Point mutations in a minibinder against a WXG100 family protein

The target was a WXG100 family type VII secretion target from Eubacteriales.

Target sequence: MKSSAEIRFDFQNARLQADRLEALADKIDSQVTDKMEDTAQQLHAAWTGDSANRFIAKHDDLRQQVRQSSRELRSIADEIRRIARRVYDAEMEALRIIAQRSSGGGGGGGGGR

Starting binder sequence: ESDEEEKAEKLLKFLKKQYELLEQFIEELEEKIKEMESSSDSDSSDAIERLREIIELLEEILEDLEEAFEETKEAAKHFR

The predicted pose of the binder on its target:
């Protein structure tokens, strides 16, 4: 049986992992996609022709895929937070019920059982 | 409970999928650099160096993501 302190610790640990995933998504958005945008500008300036146009189009498609991965990491982080909240609430409710049973036992309510 | 265990397995699968997509992206960039180098197009040398910088940044992110995956996997054992 987890104590209330253990329940809080597990909840905080799960939220820490969600925060880490969100920080990685932030790094992708601010550093990787900025570098890819700069690269696209350099390609447009330095490279011409049909092969350059195909590469630049592919590069932009890959940039969109990288941004989609960032969005998925944020979605995963949010889902971890939701699951962690549900687990926390359920474990705290179980402790409350156990405490309530201790105080309410012994056939109080109706005399009839 | 089995429902929360199933959700945790889906999350780990999605997280691994993001790792694989970024790894695949690195591979595509590496192949493109090889094509640009073999074409003897001298105008592309700055672009090649920038693509290599992107690959290095993505490799750092993959290392961080792999660590985050292992920590999430350990945390998910407590959802059972």
């Amino acid at each position: 049986m987890k104590s209330s302190a253990e329940i809080r610790f597990d909840f905080q640990n799960a939220r820490l992992q969600a925060d880490r995933l969100e920080a990685l998504a932030d790094k992708i958005d601010s550093q990787v996609t900025d570098k890819m945008e700069d690269t696209a500008q350099q390609l447009h300036a330095a490279w011409t022709g049909d092969s350059a146009n195909r590469f630049i189009a592919k590069h932009d498609d890959l940039r969109q895929q990288v941004r989609q991965s960032s969005r998925e990491l944020r979605s995963i982080a949010d889902e971890i937070r939701r699951i962690a909240r549900r687990v926390y609430d359920a474990e705290m409710e179980a402790l409350r019920i156990i405490a309530q049973r201790s105080s309410g036992g012994g056939g109080g309510g109706g005399g009839g059982r | 409970e089995s429902d929360e265990e199933e959700k945790a397995e889906k999350l780990l699968k999605f997280l691994k999928k993001q790792y694989e997509l970024l790894e695949q992206f690195i591979e595509e960039l590496e192949e493109k650099i090889k094509e640009m180098e073999s074409s003897s197009d001298s105008d592309s040398s700055d672009a090649i160096e920038r693509l290599r910088e992107i690959i290095e940044l993505l490799e750092e992110i993959l290392e961080d993501l792999e660590e985050a995956f292992e920590e999430t996997k350990e945390a998910a054992k407590h959802f059972r």

All structures and changes in binding described here were computed predictions, with none measured experimentally.

The first design changed binder phenylalanine 14 to arginine and leucine 65 to lysine, and was predicted to impair binding. Phe14 had rested against target Ile76 and Leu65 against target Leu24. The variant could not be placed reliably, perhaps because charges suited those hydrophobic spots poorly. The starting sequence remained the working design, the basis for mutation and comparison.

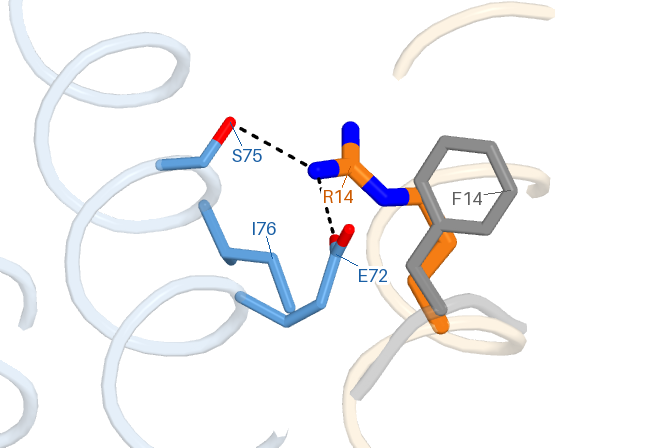
Phenylalanine 14 to arginine, with the old side chain in gray, the new one in orange and target Glu72, Ser75 and Ile76 in blue. The close-ups each come from a single predicted structure, whose polar contacts are dashed; some don't hold up in repeat predictions, and the text doesn't count them.

Mutating leucine 22 to threonine and aspartate 43 to leucine was predicted to diminish binding. Binder Leu22 had only grazed target Ile28 and Ser69, as had the binder's loop residue Asp43 at target Ala46. No dependable pose emerged, and such faint contacts did not explain why.

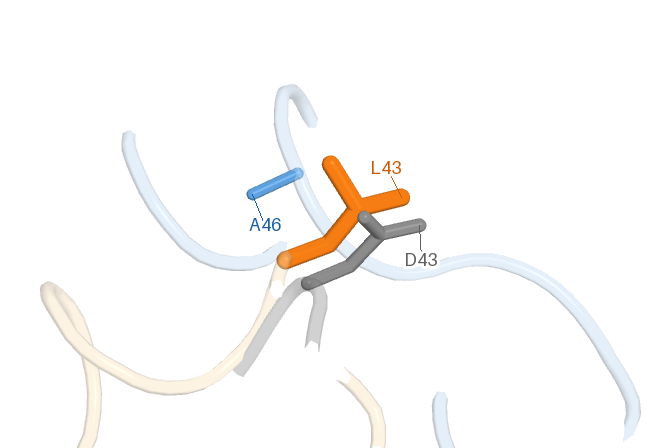
Aspartate 43 to leucine near target Ala46, with the variant overlaid on the earlier pose.

Changing alanine 76 to phenylalanine was predicted to boost binding greatly. The alanine, late in the binder's second helix, had made no lasting contact, whereas the ring reached target Ala14, Ile83 and Ala84, probably filling vacant hydrophobic space. Binder Asp64 also gained a salt bridge to target Arg20. This became the working design.

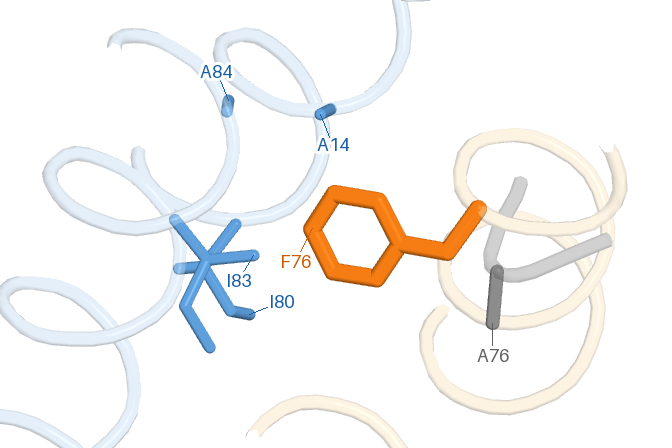
Alanine 76 to phenylalanine among target Ala14, Ile80, Ile83 and Ala84.

The mutation of alanine 68 to serine was predicted to be damaging. The alanine had brushed target Gln17, Arg20 and Leu21, and the serine hydrogen-bonded to Gln17. That bond may not have repaid the cost of stripping water from a hydroxyl beside a leucine.

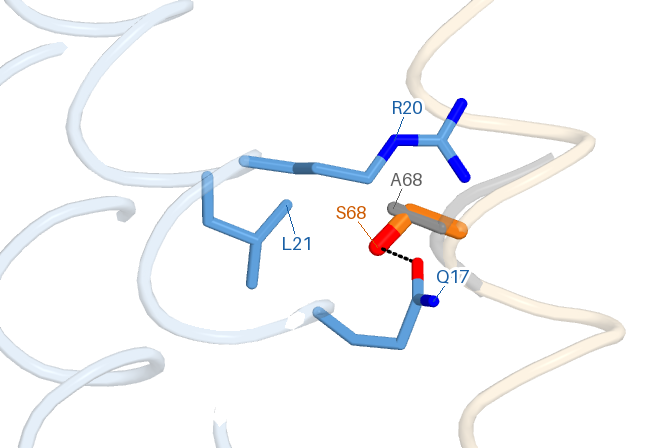
Alanine 68 to serine beside target Gln17, Arg20 and Leu21.

Together, isoleucine 61 to lysine and phenylalanine 79 to tyrosine were predicted to impair binding severely. Binder Ile61 had lain against target Leu24 and Lys27, and binder Phe79 against target Val87. The variant's position was uncertain. Repulsion from target Lys27 was a plausible cause, though the tyrosine could also have contributed.

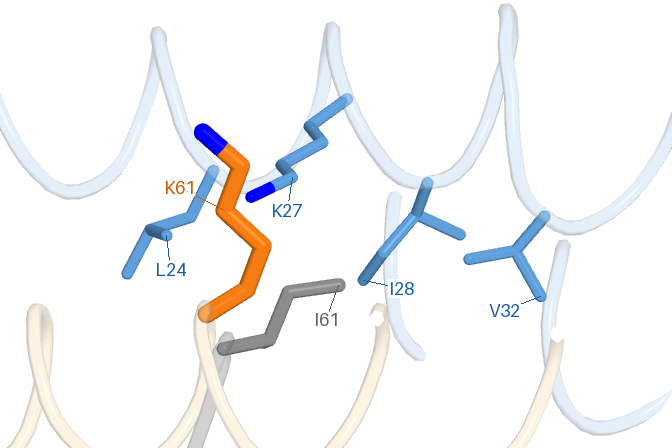
Isoleucine 61 to lysine, overlaid on the earlier pose, with target Leu24, Lys27, Ile28 and Val32.

The next design changed glutamine 18 to methionine and glutamate 28 to aspartate, and was predicted to be highly damaging. Binder Gln18 had hydrogen-bonded to target Ser69, while binder Glu28 had paired with target Lys58 and touched Leu62. No trustworthy pose resulted. Losing the amide, shortening the acid, or both might have been responsible.

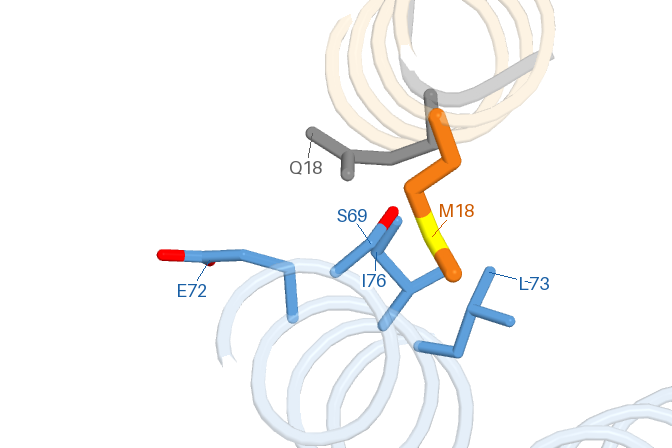
Glutamine 18 to methionine, overlaid on the earlier pose, with target Ser69, Glu72, Leu73 and Ile76.

Combining glutamate 4 to isoleucine with isoleucine 54 to valine was predicted to diminish binding sharply. The binder sat differently: its residue 4 exchanged a salt bridge with target Arg86 for contact with Glu79 and Ile83, and its residue 54 moved from target Lys35 and Met36 to Thr39 and Leu43. The salt bridge may have helped hold the helices in register.

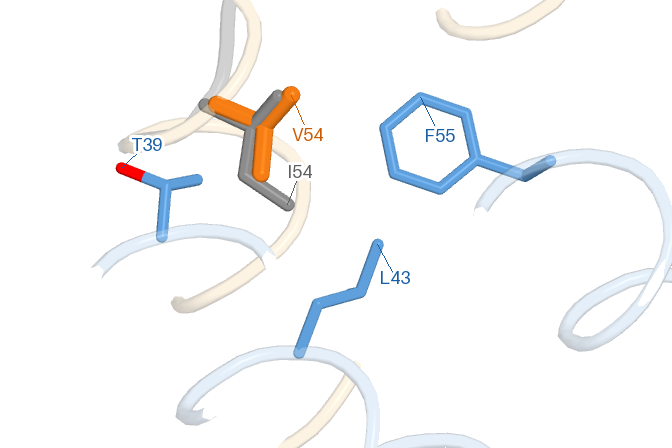
Isoleucine 54 to valine near target Thr39, Leu43 and Phe55, with the old binder overlaid on the new pose.

On its own, isoleucine 61 to threonine was predicted to impair binding greatly. The threonine touched target Ile28 in place of Leu24 and Lys27, and the salt bridge from binder Asp64 to target Arg20 disappeared. Like the earlier lysine design, this suggested that the position needed a sizeable nonpolar side chain.

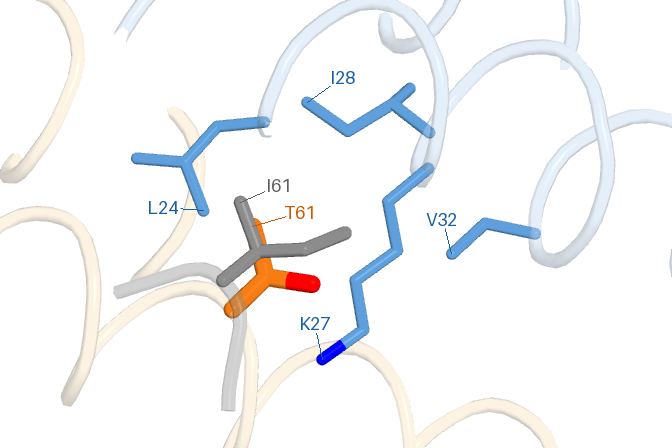
Isoleucine 61 to threonine beside target Leu24, Lys27, Ile28 and Val32.

Changing leucine 58 to phenylalanine was predicted to be tolerated, with binding about the same. The ring kept the leucine's contact with target Val32 and extended to Val66. There seemed to be room for the bulk but little reward, and the mutation was not kept.

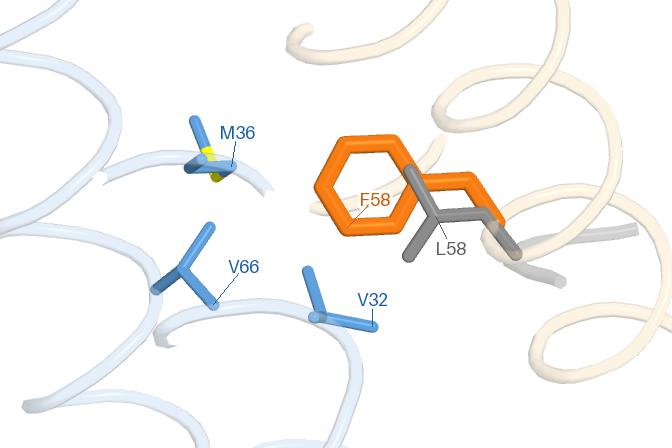
Leucine 58 to phenylalanine with target Val32, Met36 and Val66.

A design carrying phenylalanine 14 to glutamate and glutamate 53 to arginine was predicted to be very damaging. Binder Phe14 had covered target Glu72 and Ile76, and binder Glu53 had formed a salt bridge with target Lys35. The pose shifted, and neither replacement held a contact. Each mutation would have brought like charges together in the old pose, a possible reason for the move.

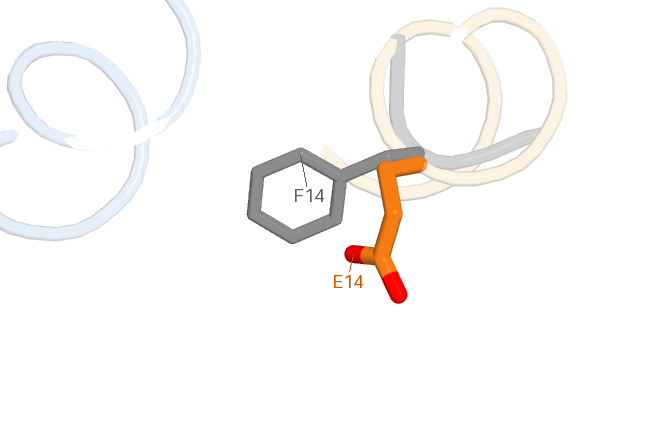
Phenylalanine 14 to glutamate, with the old binder overlaid on the new pose and no target residue near enough to draw.

Shortening glutamine 18 to asparagine was predicted to diminish binding. The asparagine still hydrogen-bonded to target Ser69, now through its backbone too, and still touched Leu73, but it no longer met Glu72. Reach apparently mattered more than added hydrogen bonding.

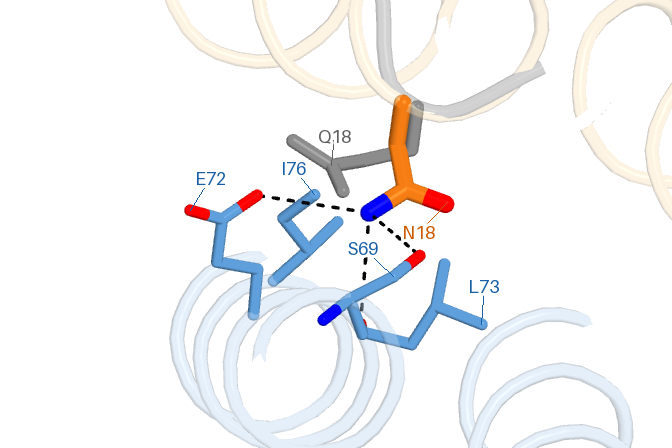
Glutamine 18 to asparagine near target Ser69, Glu72, Leu73 and Ile76.

Mutating leucine 21 to phenylalanine and glutamate 71 to arginine was predicted to improve binding. Binder Leu21 had lacked a stable partner, but the ring lay on target Gln65 and Ser69. Binder Arg71, like the glutamate, contacted target Asn13 and Gln17, though it brought positive charge near Arg20. The ring's packing may have outweighed that repulsion, but the mutations were not tested separately. Both entered the working design.

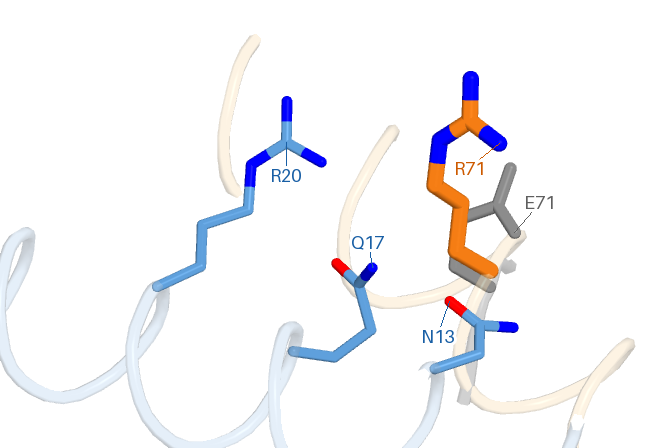
Glutamate 71 to arginine beside target Asn13, Gln17 and Arg20.

The pairing of phenylalanine 25 to proline with phenylalanine 76 to leucine was predicted to leave binding essentially unchanged. Binder Pro25 kept target Leu62 and Val66 but lost Met36, and binder Leu76 gave up target Ala14, Ile83 and Ala84. New packing by binder Leu22 and Leu29 may have compensated, but the contacts did not fully explain this tolerance, especially as proline usually strains a helix. Neither mutation was retained.

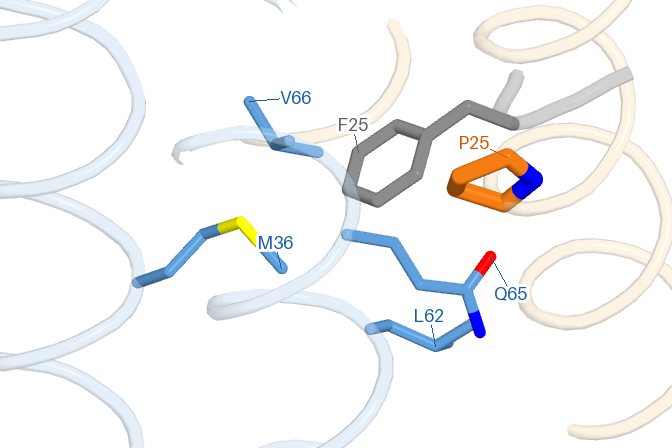
Phenylalanine 25 to proline with target Met36, Leu62, Gln65 and Val66.

Changing leucine 15 to phenylalanine and alanine 47 to tyrosine was predicted to be neutral. Binder residue 15 stayed on target Leu21 and Ile76. Binder Tyr47 reached beyond target Leu43 to Thr39 and Phe55 and hydrogen-bonded to His59, but binder Gln18 lost its bond to target Ser69. Gains and losses possibly cancelled, and the working design stood.

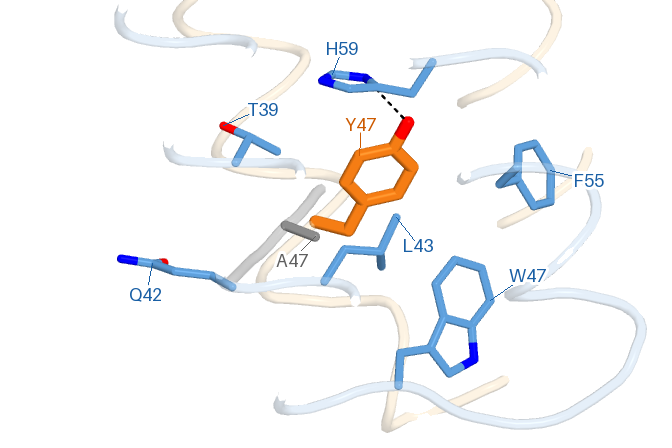
Alanine 47 to tyrosine among target Thr39, Gln42, Leu43, Trp47, Phe55 and His59.

Made together, leucine 22 to tyrosine and glutamate 28 to phenylalanine were predicted to be advantageous. Where the leucine had scarcely reached the target, binder Tyr22 met target Ile28 and hydrogen-bonded to Ser69. Binder Phe28 gave up the salt bridge to target Lys58 and lay against Phe55, Lys58 and Leu62, suggesting that nonpolar packing could replace the charge pair. Both were carried forward.

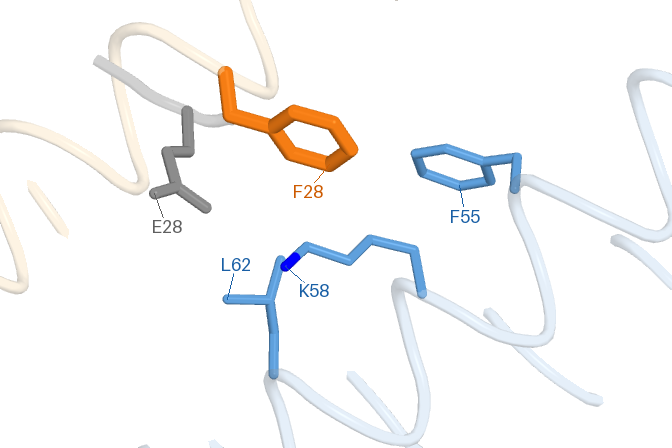
Glutamate 28 to phenylalanine beside target Phe55, Lys58 and Leu62.

A design with leucine 15 to glycine and phenylalanine 21 to methionine was predicted to diminish binding drastically. Binder Gly15 lost the leucine's hold on target Leu21 and Ile76, while binder Met21 kept target Gln65 and Val66 but not Ser69. Glycine probably left a cavity and loosened the helix, although its share of the effect was not isolated.

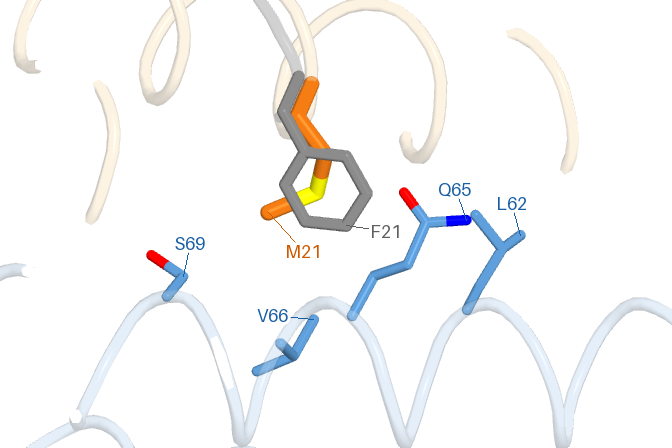
Phenylalanine 21 to methionine near target Leu62, Gln65, Val66 and Ser69.

The mutation of glutamine 18 to lysine was predicted to be tolerated, without clear gain or loss. The lysine still lay against target Ser69 but traded the hydrogen bond there for a salt bridge to Glu72, apparently an even exchange between long polar side chains. The working design kept glutamine.

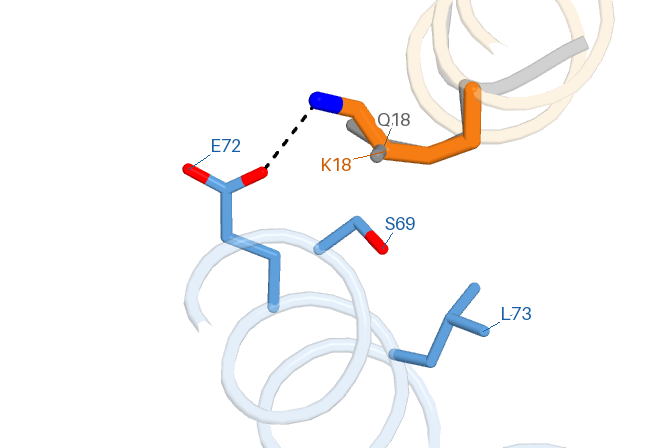
Glutamine 18 to lysine with target Ser69, Glu72 and Leu73.

Little change in binding was predicted for leucine 15 to isoleucine with phenylalanine 79 to leucine. Binder Ile15 held target Ile76 but lost Leu21. Binder Leu79 retained only target Val87, whereas the ring had also touched Asp10, Ala14, Ile83 and Ala84. Binder Phe76 picked up target Ala14, perhaps softening the loss. These mutations were not adopted.

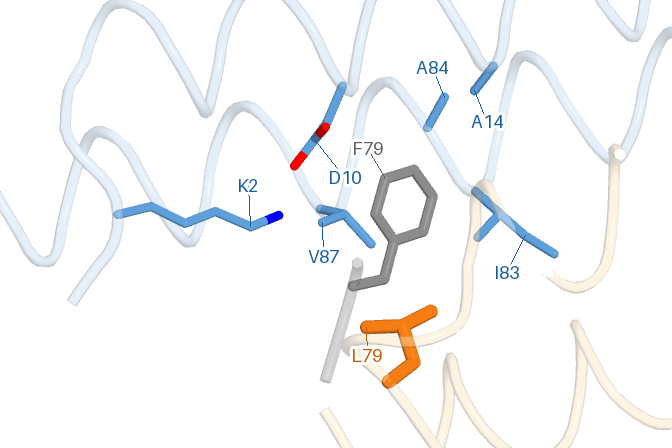
Phenylalanine 79 to leucine among target Lys2, Asp10, Ala14, Ile83, Ala84 and Val87.

Changing lysine 32 to methionine and isoleucine 54 to aspartate was predicted to boost binding. Binder Lys32 had touched only target Phe55, while the methionine nestled among Leu43, Trp47, Phe55, Ile56 and His59. Binder Asp54 stayed against target Met36 and turned the isoleucine's packing into a salt bridge with Lys35 and a hydrogen bond with Thr39. Each seemed suited to its surroundings, so either could have supplied the gain. Both were kept.

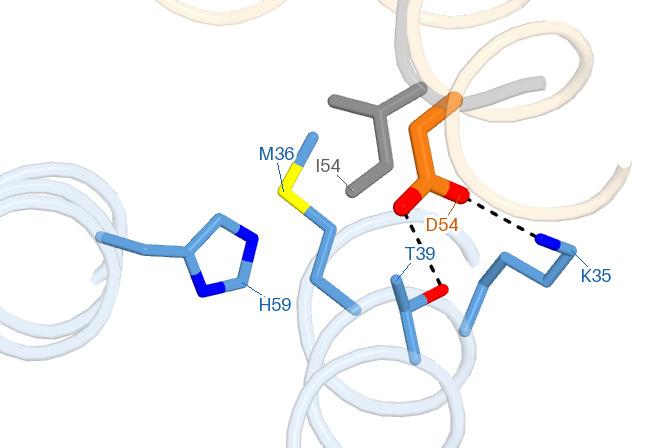
Isoleucine 54 to aspartate beside target Lys35, Met36, Thr39 and His59.

That design was the best overall, with a confidently modelled interface and far better predicted binding than the start. It carried the new binder residues Phe21, Tyr22, Phe28, Met32, Asp54, Arg71 and Phe76.

Final binder sequence: ESDEEEKAEKLLKFLKKQYEFYEQFIEFLEEMIKEMESSSDSDSSDAIERLREDIELLEEILEDLEEAFERTKEAFKHFR

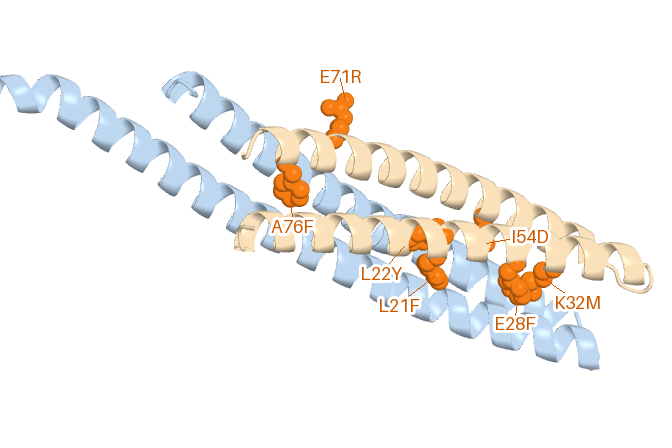
The whole final complex, with the target in pale blue, the binder in pale orange and side chains that differ from the start as orange spheres.

The predictions favored a long hydrophobic face spanning both binder helices. On the first, binder Leu11, Phe14 and Leu15 covered the patch around target Ile76, aromatics at binder positions 21, 22, 25 and 28 followed the target helix from Phe55 to Ser69, and binder Met32 reached the cluster around target Trp47. Binder position 18 suited a long polar side chain, glutamine or lysine, facing target Ser69 and Glu72. On the second helix, the clearest preferences were for isoleucine over threonine at 61 and phenylalanine over alanine at 76, although leucine at 76 was tolerated alongside proline at 25.

Around that face, the predictions favored acidic binder residues opposite the target's basic ones: Glu4 by target Arg86, Glu53 and Asp54 by target Lys35, and Glu60, Asp64 and Glu67 by target Lys27 and Arg20. They disfavored small polar replacements at binder positions 18, 61 and 68. Less certainly, since the evidence came from paired mutations, they also argued against charges at 14, 61 and 65, glycine at 15, and removal of the acids at 4 and 53. Extra bulk at 15, 47 or 58 brought no predicted benefit.